# Substitutions in a nanobody against a LysR family regulator

The target is a LysR family transcriptional regulator from Pseudomonadota.

Target sequence: MATDLDDLNDFVAVARARGFREAARTAGTSASRLSDTVRRLEAQLGVRLFNRTTRSVALTQAGQELLARLAP

Starting nanobody, numbered sequentially rather than by an antibody scheme: QVQLQESGGGLVQAGGSLRLSCAASGSISSFNVMGWYRQAPGKEREFVATITSGGSTNYADSVKGRFTISRDNAKNTVYLQMNSLKPEDTAVYYCAVLDLGDARVIPGKKYWGQGTQVTVSS

A model of the two together, with the target as the first chain:
Amino acid sequence: MATDLDDLNDFVAVARARGFREAARTAGTSASRLSDTVRRLEAQLGVRLFNRTTRSVALTQAGQELLARLAP
Amino acid sequence: QVQLQESGGGLVQAGGSLRLSCAASGSISSFNVMGWYRQAPGKEREFVATITSGGSTNYADSVKGRFTISRDNAKNTVYLQMNSLKPEDTAVYYCAVLDLGDARVIPGKKYWGQGTQVTVSS
């Protein structure tokens, strides 16, 4: 299974907003849909992309590496 | 705003090669992902390959080692070199672009081409 562009788009939206609720609000979708997309990406890649341990959302090292691979 | 024009499709015998091109016209940021998808008759569209603006590539398992994606950032053009073609590769191939360059515009914008037919005869 290969990475879909919509899933990458959702990942970047969450990373930029630093939160699922804020990303959902600005993107016009639901936080649960974004969370499902991120979980699907994490399963495909075999790694966690975000930490949620402090009620905040931050990129893991793997999440930062994915974002860096997308950037110019 | 952004229009995508695919070219290079056609009819080829198994074992042959084709090179697809897709030129993006209009305003597109340097922070984008370009890619190819395909849809065979009676099947769902499937991922083929992507390339980031920095040159990182990803391929579907079914095409690894046979297909090569590349891009020319100056021309905003993405290419797909398809070698060792099989009848299973027969499909309409679609160019896609995800433009991520404006953080004030969330979500990023996705664009599709109209598709180009690739037919591989046995």

All structures and outcomes below are computed predictions, and none has been tested by experiment.

## Step 1: N32T/G108P

Q: The binder's Asn32, in CDR1, grazes the target's Leu70, while the backbone of Gly108, in CDR3, hydrogen-bonds to the target's Asn9. Does predicted binding survive N32T/G108P intact?

A: No, it weakens sharply, and the starting design remains the current lead. The variant cannot be placed reliably on the target. Proline restricts the backbone and has no amide hydrogen, so it may disrupt the bond to Asn9, but Thr32 could also be responsible.

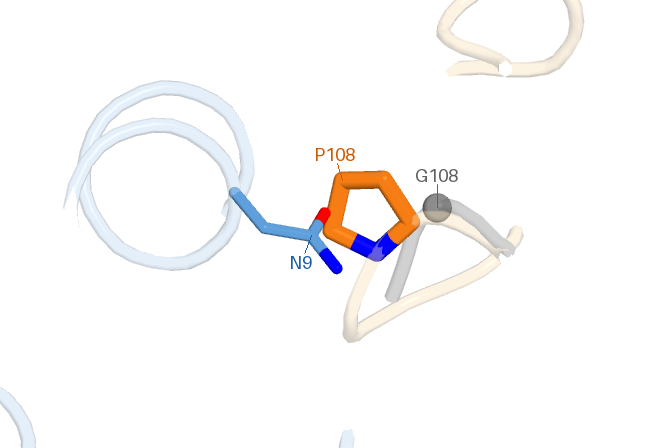
G108P beside the target's Asn9, overlaid on the earlier pose, with the old side chain gray, the new one orange and target residues blue. Dashes in these pictures mark polar contacts in a single prediction; the text counts only contacts that most of the models share.

## Step 2: S30F/S53I

Q: The binder's Ser30, in CDR1, lightly touches the target's Pro72, and Ser53, in CDR2, rests against it. Is predicted binding lost with S30F/S53I?

A: Yes, it declines steeply, and neither substitution is kept. No dependable binding arrangement emerges. Two bulky hydrophobic groups replace small polar ones and may crowd the end of the target chain, though their separate effects are unknown.

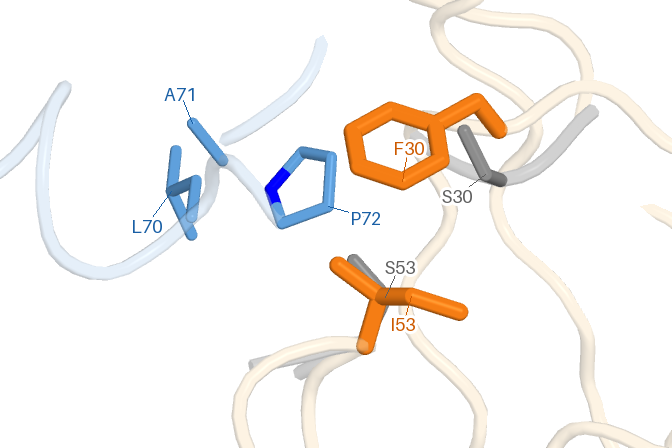
S30F/S53I overlaid on the earlier pose, near the target's Leu70, Ala71 and Pro72.

## Step 3: S30I

Q: The binder's Ser30 makes only a glancing contact with the target's Pro72. Is predicted binding better after S30I alone, or not?

A: Not better. It is far worse, so Ser30 stays. The model finds no convincing position for the variant. Losing so faint a contact would hardly explain this; isoleucine, which branches next to the backbone, may instead disturb the shape of CDR1.

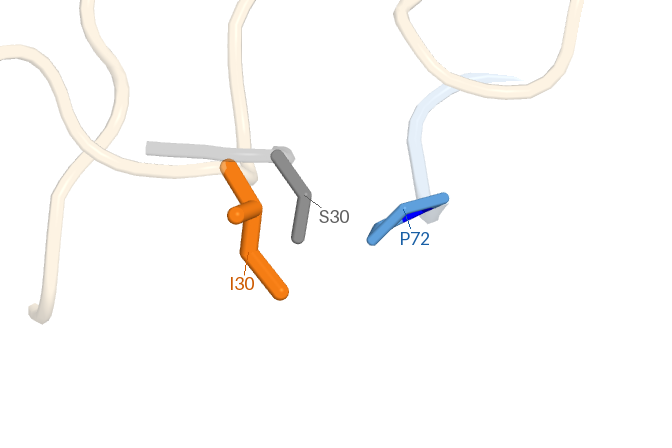
S30I and the target's Pro72.

## Step 4: S30N

Q: Starting again from the binder's Ser30, just within reach of the target's Pro72, does S30N weaken or strengthen predicted binding?

A: It strengthens it, and this variant becomes the current lead. Asn30 only skims Pro72, as serine did, so the contacts do not explain the gain. A small polar residue may simply suit the loop at the rim of the interface.

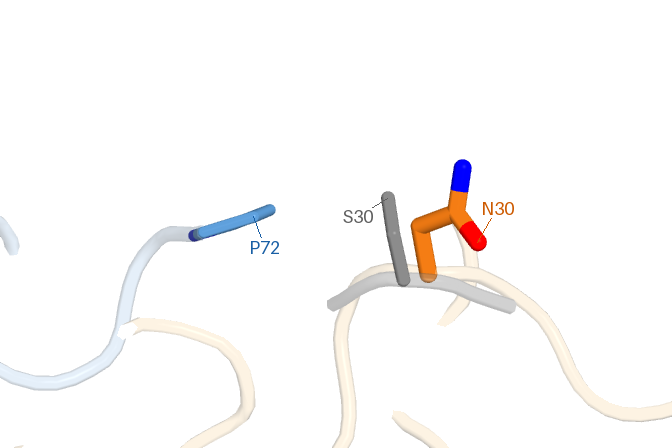
S30N and the target's Pro72.

## Step 5: P107L

Q: The binder's Pro107, in CDR3, lies against the target's Ala27. Can I order P107L without worrying about losing binding?

A: No, binding is predicted to drop, so Pro107 stays. Leu107 keeps the Ala27 contact and reaches the target's Asn9. Elsewhere, the binder's Ile106 gains the target's Ala17, while the binder's Phe31 loses the target's Arg16. The longer side chain may shift how the nanobody sits, at a cost that the added contacts do not repay.

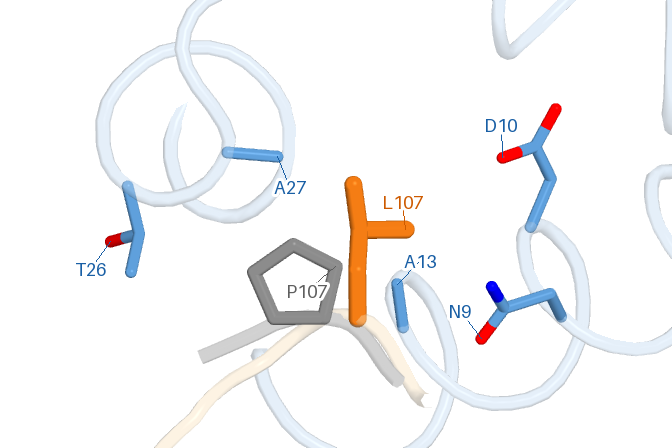
P107L among the target's Asn9, Asp10, Ala13, Thr26 and Ala27.

## Step 6: K110L

Q: The binder's Lys110, in CDR3, sits against the target's Leu5 and Asp6, forming a salt bridge with the latter. Does predicted binding survive K110L intact?

A: No, it weakens greatly, and the current lead is unchanged. The modelled complex is too uncertain to show new contacts. Leucine cannot form a salt bridge, and this particular design may depend on that charge pair to hold its position.

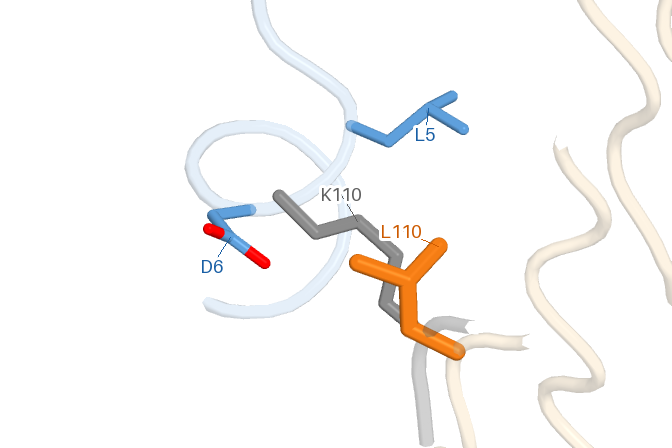
K110L with the target's Leu5 and Asp6.

## Step 7: P107V

Q: The binder's Pro107 still rests on the target's Ala27. Is predicted binding lost with P107V?

A: No, it improves, and Val107 joins Asn30 in the current lead. Valine contacts both Thr26 and Ala27 on the target. The binder's Ile106 gains the target's Ala17, and its Leu100 loses the target's Asn9. Since the Ala17 contact also appeared with P107L, it is unlikely to explain the gain alone. More plausibly, compact valine fits this helix surface better than the longer leucine.

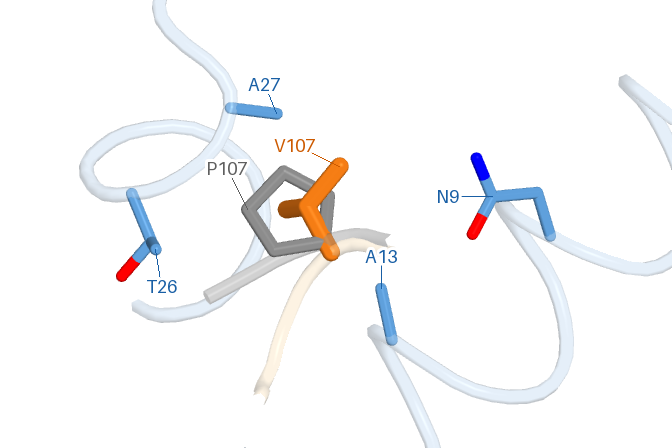
P107V among the target's Asn9, Ala13, Thr26 and Ala27.

## Step 8: A103D

Q: The binder's Ala103, in CDR3, brushes the target's Arg16. Is predicted binding better after A103D, or not?

A: Not better. It is much worse, and Ala103 is retained. Although aspartate could in principle pair with arginine, no trustworthy complex results. Arg16 already bonds to the CDR3 backbone, and a nearby carboxylate might compete with those bonds or reshape the loop.

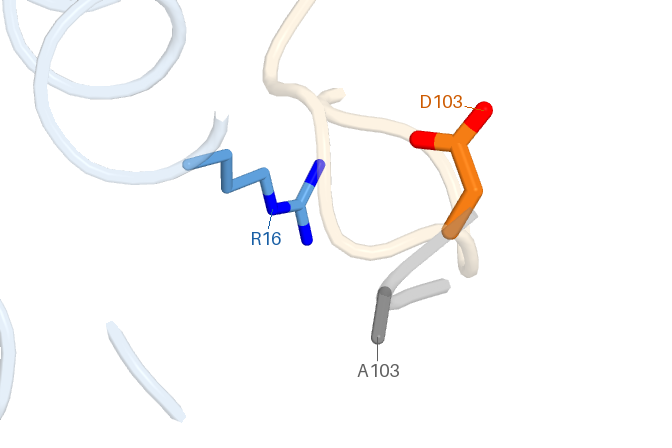
A103D overlaid on the earlier pose, beside the target's Arg16.

## Step 9: L98I

Q: The binder's Leu98, in CDR3, nestles against the target's Leu5, Leu8 and Asn9. Does L98I weaken or strengthen predicted binding?

A: It weakens it severely, so Leu98 stays. The variant's placement on the target becomes uncertain. Isoleucine has the same size and a similar hydrophobic character but branches closer to the backbone, which suggests that shape matters here.

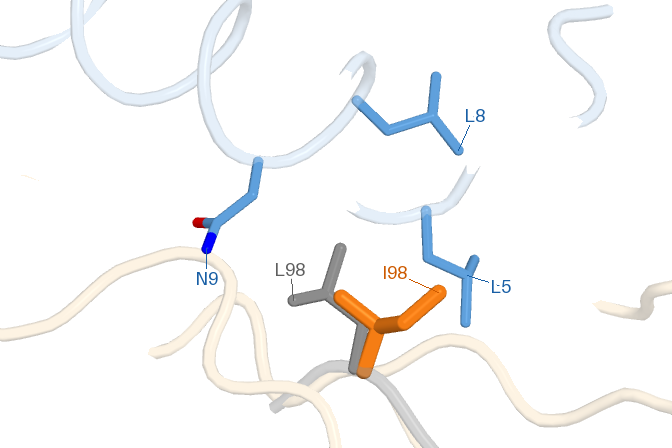
L98I overlaid on the earlier pose, with the target's Leu5, Leu8 and Asn9.

## Step 10: L100F/D102G

Q: In the binder's CDR3, Leu100 contacts the target's Val12, and the backbones of both Leu100 and Asp102 hydrogen-bond to the target's Arg16. Can I order L100F/D102G without worrying about losing binding?

A: Going by the prediction, yes: binding should improve, and both substitutions enter the current lead. Phe100 spans the target's Leu8, Val12 and Leu70, both backbone bonds to Arg16 persist, and the binder's Phe31 gains a contact with Val12. The aromatic ring probably fills the hydrophobic patch between two target helices more fully. Glycine may also ease the CDR3 turn, and this step cannot divide the credit.

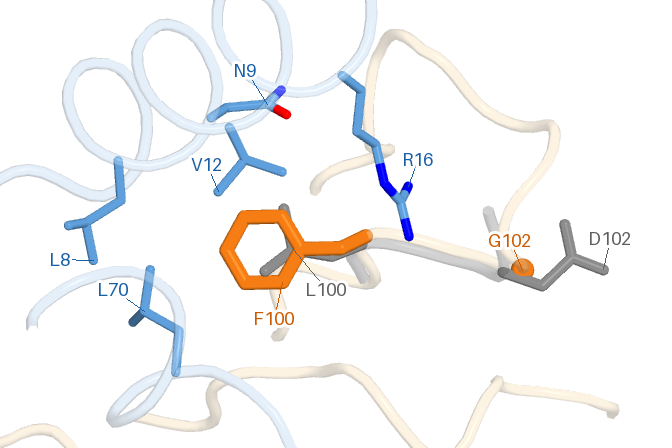
L100F/D102G with the target's Leu8, Asn9, Val12, Arg16 and Leu70.

## Step 11: N30L/A96G

Q: The binder's Asn30 now rests against the target's Pro72, and Ala96, at the base of CDR3, grazes the target's Leu5. Does predicted binding survive N30L/A96G intact?

A: No, it weakens, and the pair is dropped. Leu30 and Gly96 make only faint contacts with Pro72 and Leu5, respectively. The binder's Trp112 gains Leu5, but its Asn58 loses a hydrogen bond to the backbone of the target's Ala2. A hydrophobic residue may be ill-suited to position 30, or glycine may loosen the base of CDR3.

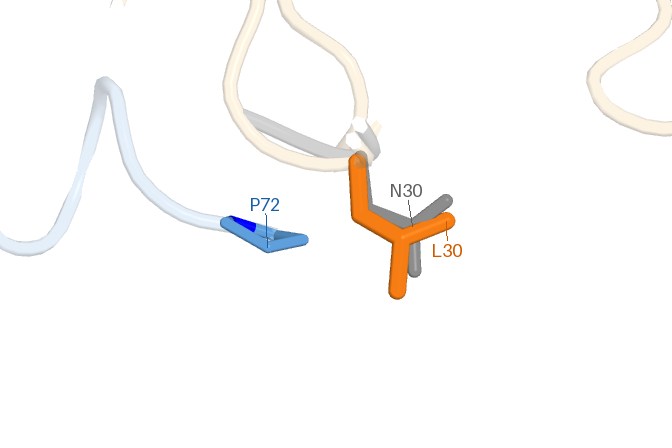
N30L and the target's Pro72.

## Step 12: T52A/K110L

Q: The binder's Thr52, in CDR2, hydrogen-bonds to the backbone of the target's Arg69 and contacts Leu70. The binder's Lys110 lies against the target's Leu5 and forms the salt bridge to Asp6. Is predicted binding lost with T52A/K110L?

A: No, it improves, and the current lead takes both substitutions. Ala52 keeps Leu70 and Leu110 keeps Leu5, while the hydrogen bond, the salt bridge and the close contact of the binder's Asn30 with the target's Pro72 all disappear.

K110L alone was very harmful in step 6, so its effect appears to depend on context. The smaller Ala52 may let the nanobody settle more snugly, or the CDR3 substitutions made since then may render the salt bridge unnecessary. The contacts do not decide between these explanations.

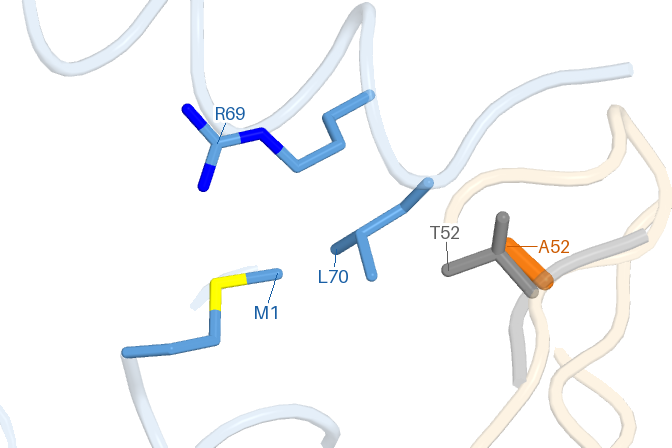
T52A with the target's Met1, Arg69 and Leu70.

## Step 13: G54W/V105E

Q: The binder's Gly54, in CDR2, skims the target's Ala71 and Pro72, and the backbone of Val105, in CDR3, hydrogen-bonds to the target's Arg16. Is predicted binding better after G54W/V105E, or not?

A: Not better. It is far worse, and neither substitution is carried forward. The model cannot settle on a credible complex. Tryptophan may be too large for a turn built around glycine, or glutamate may upset the bonds around Arg16, as aspartate perhaps did at position 103.

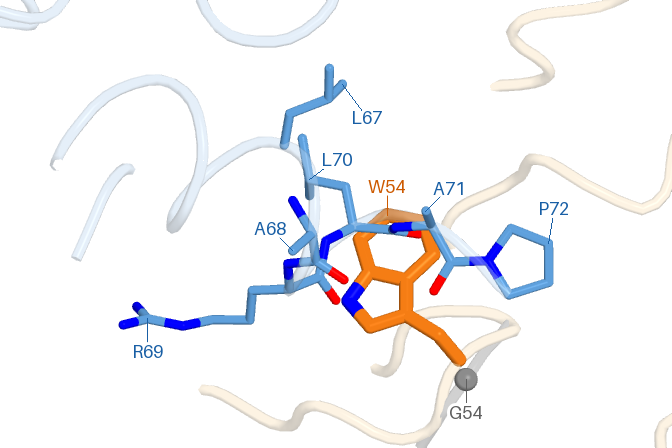
G54W overlaid on the earlier pose, beside the target's Leu67 through Pro72.

## Step 14: L110P

Q: The binder's Leu110 leans on the target's Leu5. Does L110P weaken or strengthen predicted binding?

A: It weakens it greatly, so Leu110 stays. Pro110 still contacts Leu5, but other parts of the binder's CDR3 lose their hold on the target: Leu98 leaves Leu8, Ile106 leaves Arg16, and the Val105 backbone no longer bonds to Arg16. Proline's rigid backbone probably distorts the loop well beyond the substituted position.

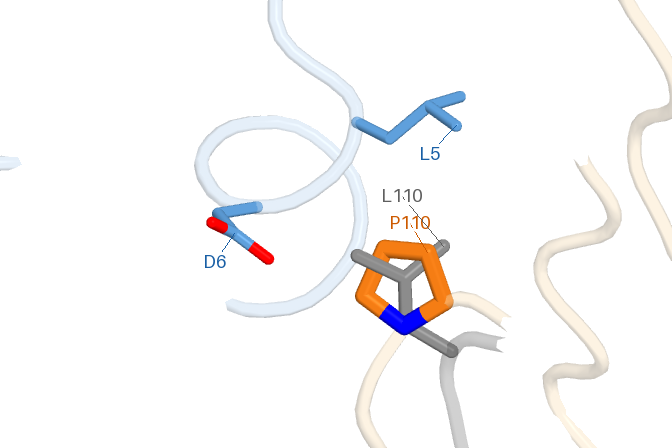
L110P with the target's Leu5 and Asp6.

## Step 15: N30H/T50V

Q: The binder's Asn30 lightly touches the target's Pro72, and Thr50, in CDR2, does the same with the target's Leu5. Can I order N30H/T50V without worrying about losing binding?

A: No, binding is expected to drop sharply, and the current lead stands. No reliable placement is found, and such light contacts do not explain why. Histidine adds a ring at a sensitive position, while valine removes a hydroxyl that may support the binder's own structure. Either could contribute.

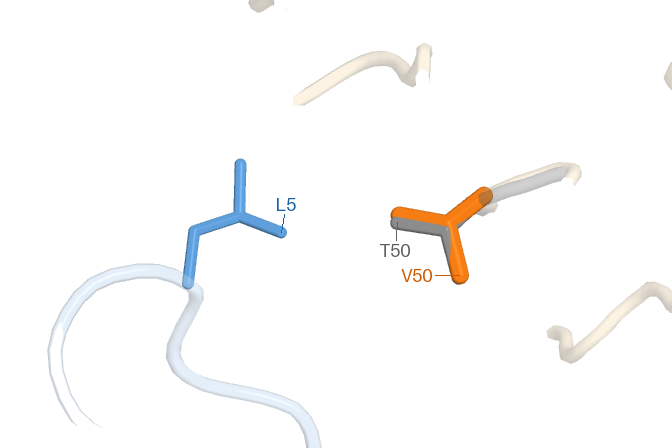
T50V overlaid on the earlier pose, near the target's Leu5.

## Step 16: F100L

Q: The binder's Phe100 covers the target's Leu8, Val12 and Leu70, and its backbone hydrogen-bonds to Arg16. Does predicted binding survive F100L intact?

A: No, it weakens drastically, and Phe100 is kept. The variant has no well-supported position on the target. Leucine served here in earlier designs, so the current lead seems to have come to rely on the ring's wider reach, perhaps because it has given up two polar interactions. This supports a role for Phe100 but leaves the contribution of Gly102 unknown.

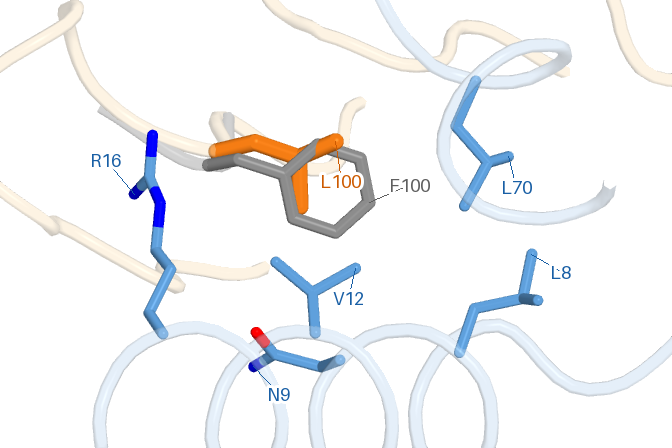
F100L overlaid on the earlier pose, among the target's Leu8, Asn9, Val12, Arg16 and Leu70.

## The best design and what the target wants

The best design is the one from step 12, carrying S30N/T52A/L100F/D102G/P107V/K110L. It is predicted to bind far better than the starting nanobody, and its interface is modelled with confidence.

Final sequence: QVQLQESGGGLVQAGGSLRLSCAASGSISNFNVMGWYRQAPGKEREFVATIASGGSTNYADSVKGRFTISRDNAKNTVYLQMNSLKPEDTAVYYCAVLDFGGARVIVGKLYWGQGTQVTVSS

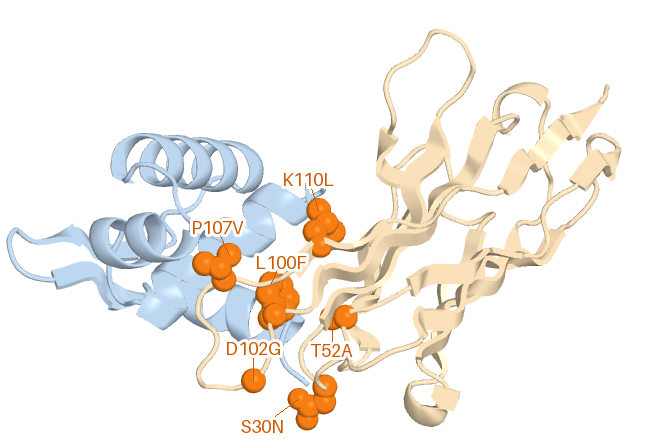
The whole final complex, with the target pale blue, the binder pale orange and the side chains that differ from the start as orange spheres.

The predictions favor closely fitted hydrophobic side chains over the target's Leu5, Leu8, Val12 and Leu70. The binder covers these with leucine at 98, phenylalanine at 100, the unchanged Phe31, Ala52 and Leu110. The last two succeed as a pair; without Ala52, an earlier design does much better with Lys110. Toward the target's Thr26 and Ala27, compact valine at 107 is preferred, next to Ile106.

The main polar contacts come from the binder's backbone: residues 100, 101, 102 and 105 bond to the target's Arg16, and Gly108 to Asn9. At the edges, the binder's Tyr37 and Asn58 bond to the backbone of the target's Thr3 and Ala2, and asparagine is the best residue tried at binder position 30.

The predictions disfavor isoleucine at binder positions 30 and 98, aspartate at 103, leucine at 107, proline at 110 and, in the final design, leucine at 100. Bulky residues at 53 or 54, glutamate at 105 and proline at 108 also merit caution, though each is tested only alongside another substitution.